# Fitting a helical minibinder to a NusG-like domain

How does a helical binder hold a surface made largely of loops and strands, where aromatic rings lie among polar side chains and exposed backbone? It has to cover the rings while giving partners to the polar groups that it takes away from water. That was the problem posed by this target, a NusG-like N-terminal domain-containing protein from Bacillaceae. All structures and binding changes here were computed, and none was checked by measurement.

Target sequence: MTEWSEDLKYKTGWFACKVTSGHEMKVANELKKLIQHPKWSQYIFDVFVPTEKTVDKKGKEKLKVLIKENIYIKMVLTQDVYSAIKIEGFRTPLPPKDPSPVPEEQMQGLFRFRND

Starting design, 93 residues: MLEELKEAIKTAKDIDDLKKKFEKLYEKYGVKASESTRRLFAATPFLAEKAEKSEKFKIKAEKALKIQKDFVEKGSTDVLALVEEVEAVINSN

Modelled complex:
């Protein structure tokens, strides 16, 4: 897994980030704590996991992760922020070598699946 | 909050001074500050710290400070546009 280079530039926007399969909500919920953190709230603004409402066998509504192994973070991505988000289950912002914000048009499409 | 932001920008002597003023504002407002304002509070210290070791970033820091001073002089209220300009300076070649 490629480490973030200290020479990488300061980038701001929504980032697609790879996480361990099945841990999307767990990782996202842990990272959301940083939005209120005394230090990290300057850099991390939102966390989003596209989901779809479904009905289980008992007729109870639940959320299904639509894009496995992916979460989205709105942030100012620096080397320090990268280190802060590298928690258990988190793998890498995408692309791994040189992370770049997701185009806004693509994010607009994904926001239709926001249920958190 | 915007008035305090503008006063800090107006009175700052250099990028290091602005960094210190923004640190105090962040302590006062924290996450109550808008996202755009919090981005500005992040960008200015980044430039100040990089400028200590890089002539390229010293020039960028001076340019970013001038952009912020112009924002105040023109009576602007568009903090999002301001921080986008500052971030563009950080990321320029």
């Amino acid at each position: 897994m490629t480490e973030w280079s200290e020479d990488l530039k300061y980038k701001t926007g929504w980032f697609a980030c790879k996480v361990t399969s099945g841990h999307e909500m767990k990782v996202a919920n842990e990272l959301k704590k940083l939005i209120q953190h005394p230090k990290w709230s300057q850099y991390i603004f939102d966390v989003f996991v596209p989901t779809e409402k479904t009905v289980d066998k008992k007729g109870k509504e639940k959320l299904k992760v639509l894009i496995k192994e992916n979460i989205y973070i709105k942030m100012v991505l620096t080397q320090d922020v990268y280190s802060a988000i590298k928690i258990e289950g988190f793998r890498t912002p995408l692309p791994p070598k040189d992370p770049s914000p997701v185009p806004e048009e693509q994010m607009q499409g994904l926001f239709r699946f926001r249920n958190d | 909050m915007l008035e305090e932001l503008k006063e800090a920008i107006k009175t700052a002597k250099d990028i290091d001074d602005l960094k210190k003023k923004f640190e105090k504002l962040y302590e006062k407002y924290g996450v109550k500050a808008s996202e755009s304002t919090r981005r500005l509070f992040a960008a200015t210290p980044f430039l100040a710290e990089k400028a200590e070791k890089s002539e390229k970033f010293k020039i960028k820091a001076e340019k970013a400070l001038k952009i912020q001073k112009d924002f105040v002089e023109k009576g602007s209220t568009d903090v999002l546009a301001l921080v986008e300009e500052v971030e563009a300076v950080i990321n320029s070649n």

The binder's helix 3 ran along the target's Tyr10, Thr12, Tyr43, Phe45 and Lys74. Helix 5 also met target Tyr10, while helix 2 reached the target loop containing Pro38, Ser41 and Gln42. Each candidate carried one mutation, chosen by a script, and was compared with the working design, meaning the best one up to that point.

## Helices 3 and 4 of the binder

With A42F, the first candidate was predicted to bind far worse. The binder's Ala42, in helix 3, had rested against target Tyr43, and with phenylalanine there, no reliable bound arrangement emerged. Alanine lets a helix lie very close to its partner, so the likely explanation was a lack of room for the ring.

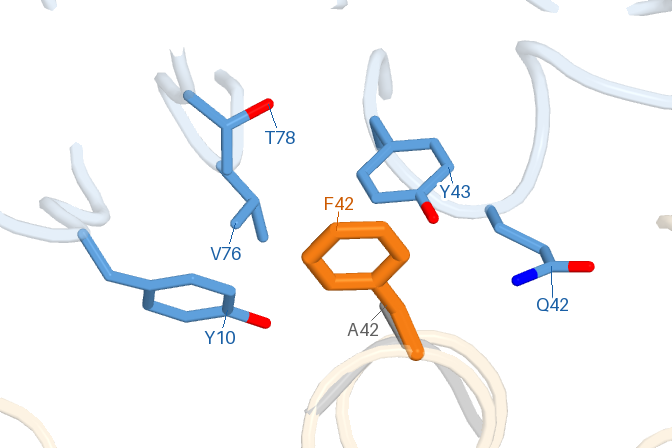
A42F laid onto the earlier design's pose near target Tyr10, Gln42, Tyr43, Val76 and Thr78, with the old side chain gray, the new one orange and target residues blue. The close-ups each come from a single predicted structure, whose polar contacts are dashed; the discussion ignores those that don't recur across predictions.

P45T, a turn further along helix 3, was predicted to bind better. The binder's Pro45 had made no consistent target contact, whereas threonine brushed target Gln42 and Tyr43. Binder Asn91 also came to rest against target Lys9. Such light contacts may not have been the whole reason: proline lacks a backbone NH for helical hydrogen bonding, so a small replacement could have let the helix settle. P45T entered the working design.

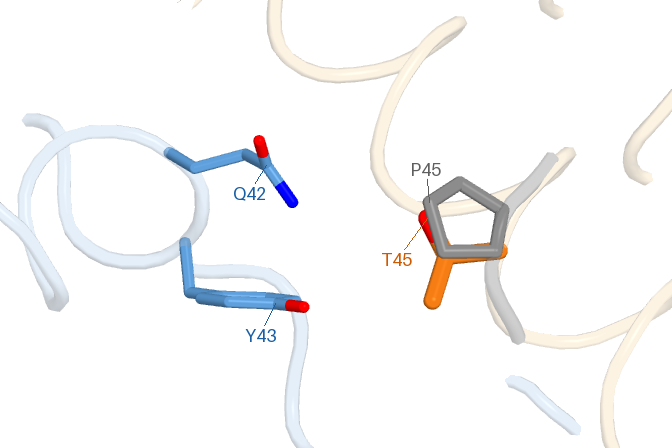
P45T beside target Gln42 and Tyr43.

K74S left predicted binding about the same. The binder's Lys74, in helix 4 and distinct from the target lysine of the same number, had no lasting contact with the target, and neither did serine. The mutation was not kept.

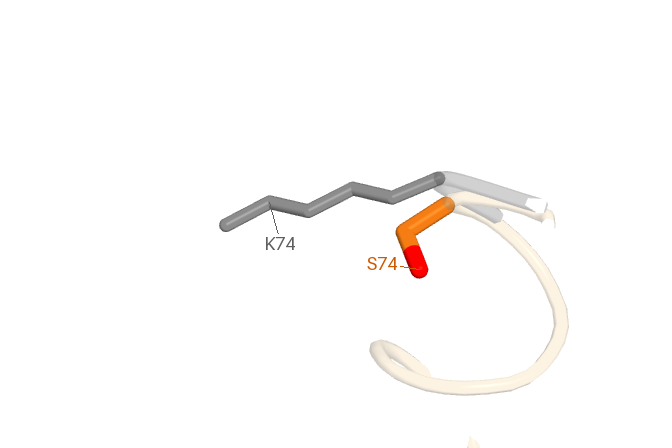
K74S, with no target residue close enough to be drawn.

## Around target Tyr10 and Tyr43

The E87I candidate was expected to bind about as well as the working design. In binder helix 5, Glu87 had lain against target Tyr10 and hydrogen-bonded to target Thr12. Isoleucine gave up that bond but leaned on both residues, and the extra nonpolar contact may have compensated. Meanwhile, binder Arg38 traded contact with target Phe45 for Ser41, and binder Arg39 left target Thr12 and approached the like charge of target Lys74. Glu87 stayed.

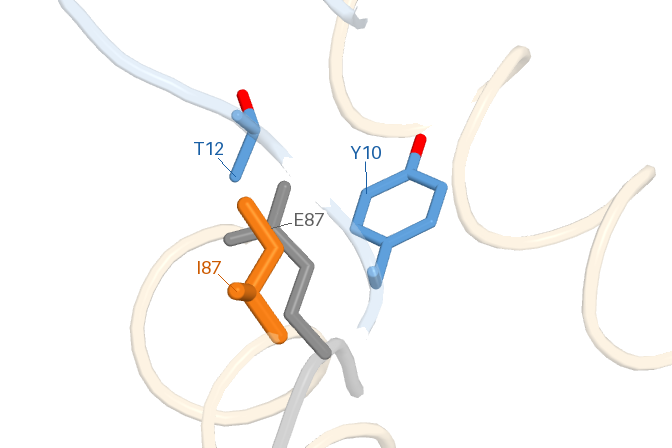
E87I with target Tyr10 and Thr12.

A42L was expected to make a far weaker binder. As with phenylalanine, the close fit of binder Ala42 against target Tyr43 gave way to a complex that could not be modelled with confidence. Since a flat ring and a branched aliphatic chain had fared alike, size was the probable obstacle.

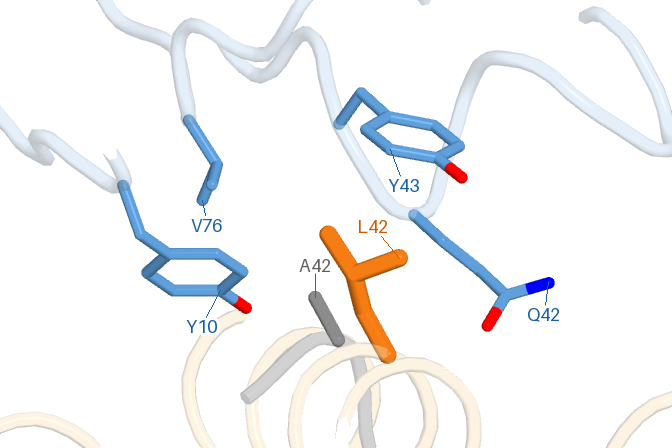
A42L among target Tyr10, Gln42, Tyr43 and Val76.

Predicted binding was far worse with E87S. The binder's serine only grazed target Tyr10, and the hydrogen bond to target Thr12 was gone. Isoleucine had done without that bond too, which suggested that the real cost was losing the side-chain bulk that covered the tyrosine.

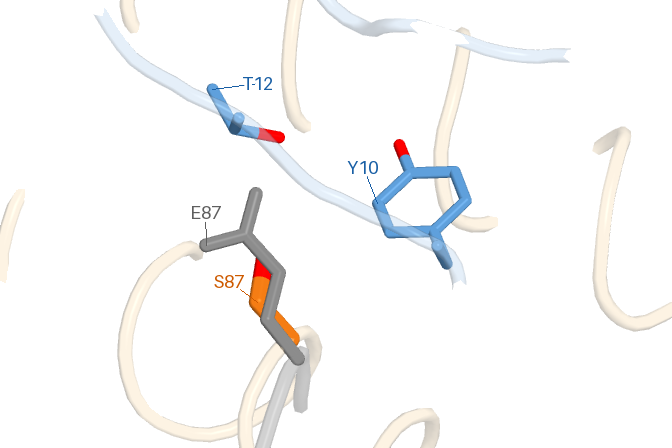
E87S facing target Tyr10 and Thr12.

N93E made no appreciable difference to predicted binding. At the binder's C-terminus, neither asparagine nor glutamate held a steady target contact. Although target Lys9 was in the vicinity, the added negative charge found no regular partner, and Asn93 was retained.

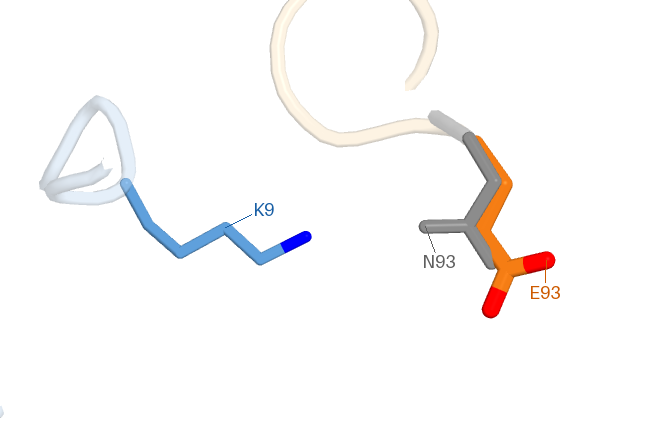
N93E near target Lys9.

## The target's strands and adjoining loops

The candidate carrying E35N was predicted to bind far worse. Binder Glu35, in helix 3, had lain against target Phe45 and Lys74 and formed a salt bridge with the lysine. Asparagine, shorter and neutral, kept only the contact with Phe45, and binder Asn91 also lost touch with target Lys9. The result pointed to a need for the charge and reach of glutamate, though it could not separate the two.

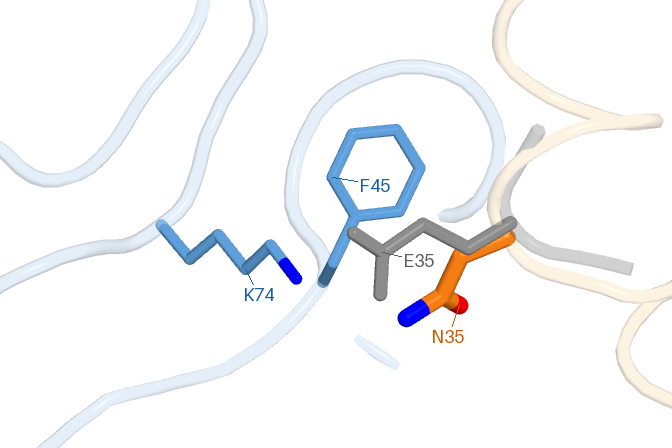
E35N with target Phe45 and Lys74.

A43M was expected to give a weaker binder. Ala43, in binder helix 3, had both touched target Tyr10 and hydrogen-bonded to it through its own backbone. Methionine still touched the tyrosine, but the bond disappeared, as did the contact between binder Asn91 and target Lys9. A side chain can disrupt a backbone bond by holding the partners apart, and that plausibly happened here.

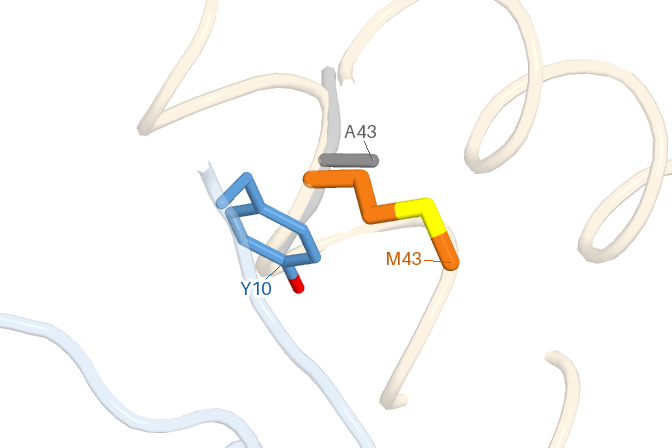
A43M against target Tyr10.

With I90Y, the design was predicted to bind far worse. Both isoleucine and tyrosine at this helix 5 position sat against target Tyr10. Binder Glu87 gained some contact with target Thr12, while binder Arg39 drew near the positive charge of target Lys74. That repulsion had also appeared with E87I at no net cost, so the contacts did not readily explain the drop. The longer, rigid ring may simply have fitted less well.

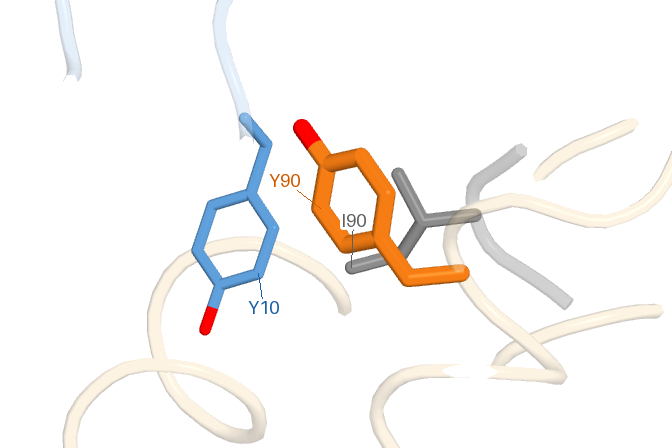
I90Y next to target Tyr10.

F46I, too, was expected to be a far weaker binder. Like the binder's Phe46, isoleucine lay against target Tyr10 from helix 3. However, the tyrosine lost its hydrogen bond with the backbone of binder Ala43 and gained one with binder Glu87. The flat phenyl ring may have held Tyr10 in a position that a branched side chain could not maintain. Being hydrophobic was evidently not enough.

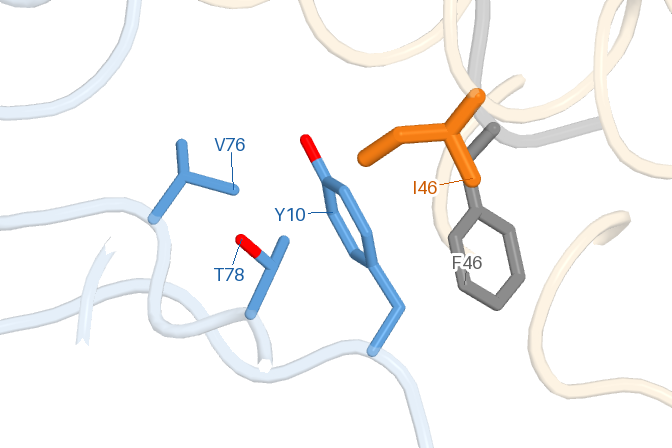
F46I near target Tyr10, Val76 and Thr78.

Predicted binding became far worse with R38I. From binder helix 3, Arg38 had hydrogen-bonded to the backbone of target Ser41 while lying along target Gln42 and Phe45. The isoleucine candidate had no dependable placement on the target. Arginine combines a long stem that can cover nonpolar surface with a tip that donates hydrogen bonds, and isoleucine probably lacked both the reach and the polarity required.

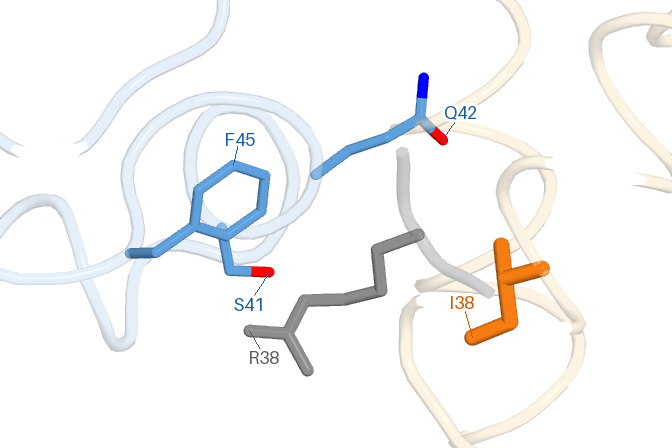
R38I laid onto the earlier design's pose, with target Ser41, Gln42 and Phe45.

The E87Y candidate was predicted to bind far worse. In place of binder Glu87's contacts with target Tyr10 and Thr12, there was no convincing complex to inspect. Taken together, the variants at this position suggested a size window: glutamate and isoleucine fitted, serine was too small and tyrosine too bulky.

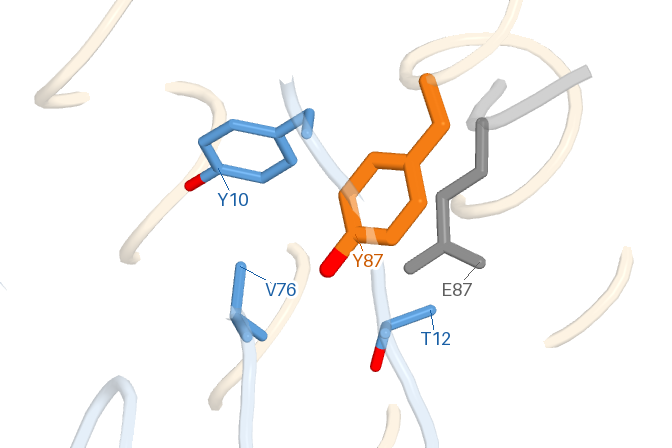
E87Y with target Tyr10, Thr12 and Val76.

## The target's Gln42 loop and the interface margins

T45W was expected to yield a far weaker binder. Binder Thr45 had lightly touched target Gln42 and Tyr43, whereas tryptophan pressed against Gln42 alone. A firmer contact with one residue therefore did not guarantee a better fit overall. Since threonine had outperformed both proline and tryptophan, the position seemed to suit a small side chain with an ordinary backbone NH.

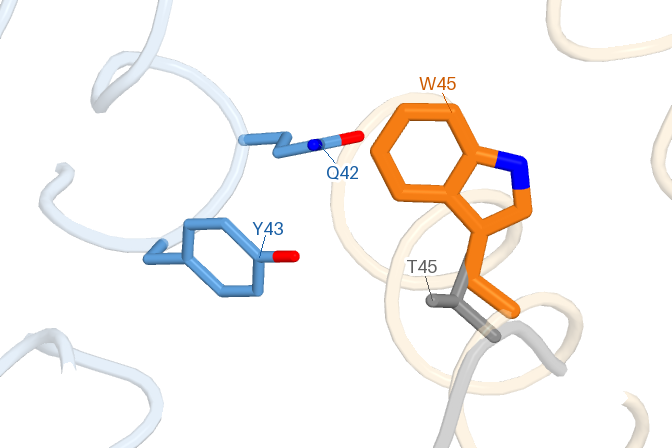
T45W beside target Gln42 and Tyr43.

With F41V, predicted binding was essentially unchanged. Valine preserved the contact that Phe41, in binder helix 3, had made with target Gln42, so the ring appeared dispensable. Binder Tyr26 lost its hydrogen bond to the backbone of target Pro38 without an evident penalty. The working design kept Phe41.

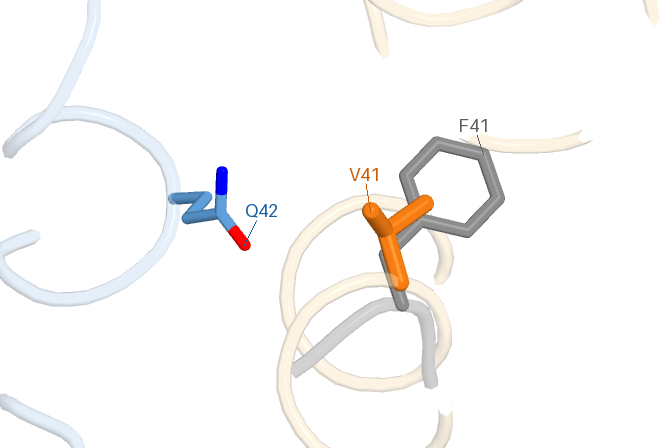
F41V with target Gln42.

Y26L was predicted to bind better. Tyr26, in binder helix 2, had hydrogen-bonded to target Ser41 and the backbones of Pro38 and Gln42, and had rested against those last two residues. Leucine kept only the packing against Gln42. Elsewhere, binder Val31 gained contact with target Ile35, and binder Ala42 with target Gln42.

The smaller side chain may have allowed the neighbouring surfaces to close up. Hydrogen bonds at an interface often do little more than replace bonds to water, which could explain why these were expendable. Y26L joined P45T in the working design.

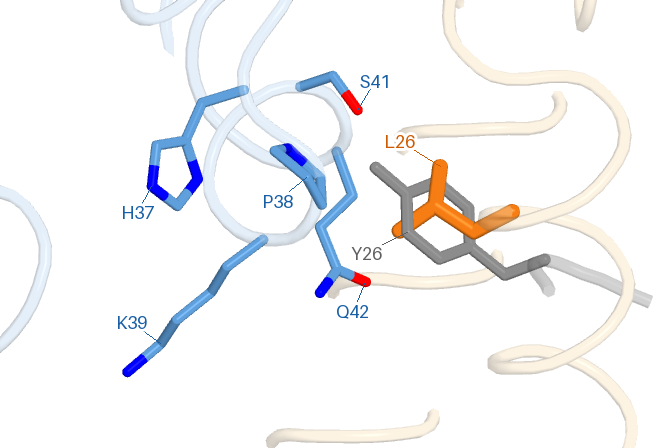
Y26L by target His37, Pro38, Lys39, Ser41 and Gln42.

The K56R candidate was expected to be neither stronger nor weaker. This position in binder helix 4 lay near the target's acidic N-terminal stretch, but neither lysine nor arginine engaged it consistently. The swap preserved the charge and was not carried forward.

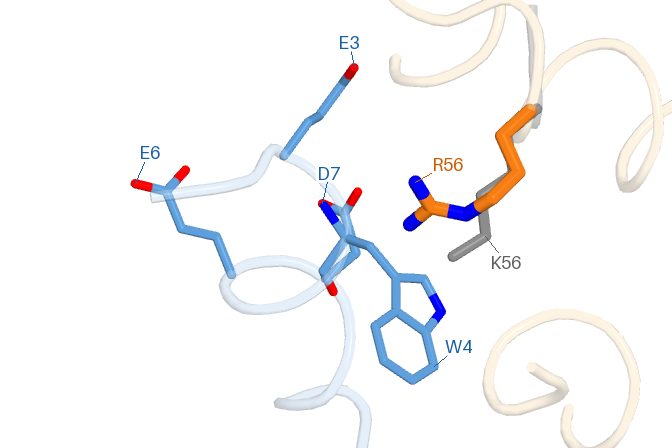
K56R near target Glu3, Trp4, Glu6 and Asp7.

E23M was expected to make a stronger binder. Glu23, in binder helix 2, had made no stable target contact, but methionine settled against target Gln42, and binder Thr45 gained a hydrogen bond to that same residue. Glutamine has nonpolar methylene groups as well as a polar amide. The flexible methionine plausibly supported it in a position where the threonine could bond to it. E23M was kept.

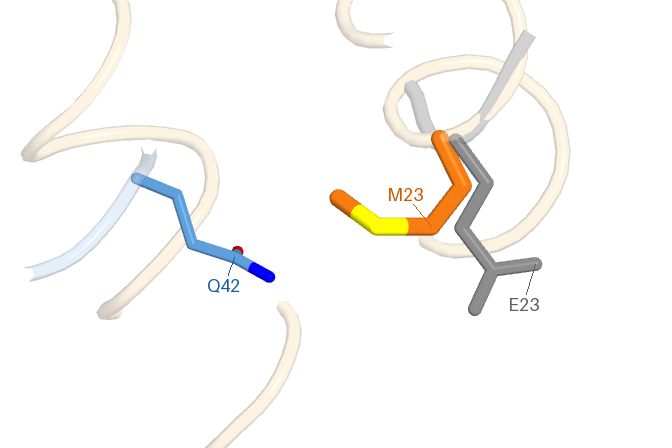
E23M against target Gln42.

## The interface as a whole

The best design overall combined P45T, Y26L and E23M. It was predicted to bind far better than the starting design, and its interface was modelled with confidence.

Final design: MLEELKEAIKTAKDIDDLKKKFMKLLEKYGVKASESTRRLFAATTFLAEKAEKSEKFKIKAEKALKIQKDFVEKGSTDVLALVEEVEAVINSN

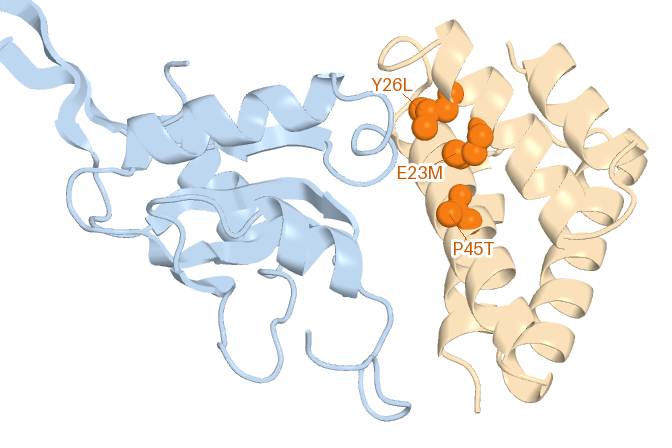
The whole final complex, with the target pale blue, the binder pale orange and the side chains that differ from the start as orange spheres.

All three retained mutations lay around target Gln42. There the predictions favored nonpolar side chains at binder positions 23 and 26, methionine and leucine, together with a small hydrogen-bonding threonine at 45. Binder position 41 accepted either phenylalanine or valine, while the mutations at 56, 74 and 93, which lacked steady target contacts, made little difference.

Much of the remaining interface was organised around target Tyr10. The predictions favored an aromatic ring at binder position 46, a compact aliphatic side chain at 90 and a medium-sized one, glutamate or isoleucine, at 87. They also favored alanine at 42 and 43, where helix 3 came close enough to bond to the target through its backbone. Binder Glu35 supplied the salt bridge to target Lys74, and binder Arg38 the hydrogen bond to the backbone of target Ser41.

By these predictions, a binder for this site should avoid bulk at positions 42, 43 and 45, tyrosine at 87 or 90, and smaller replacements that give up the charge at 35, the hydrogen-bonding tip at 38, the ring at 46 or the coverage of target Tyr10 at 87.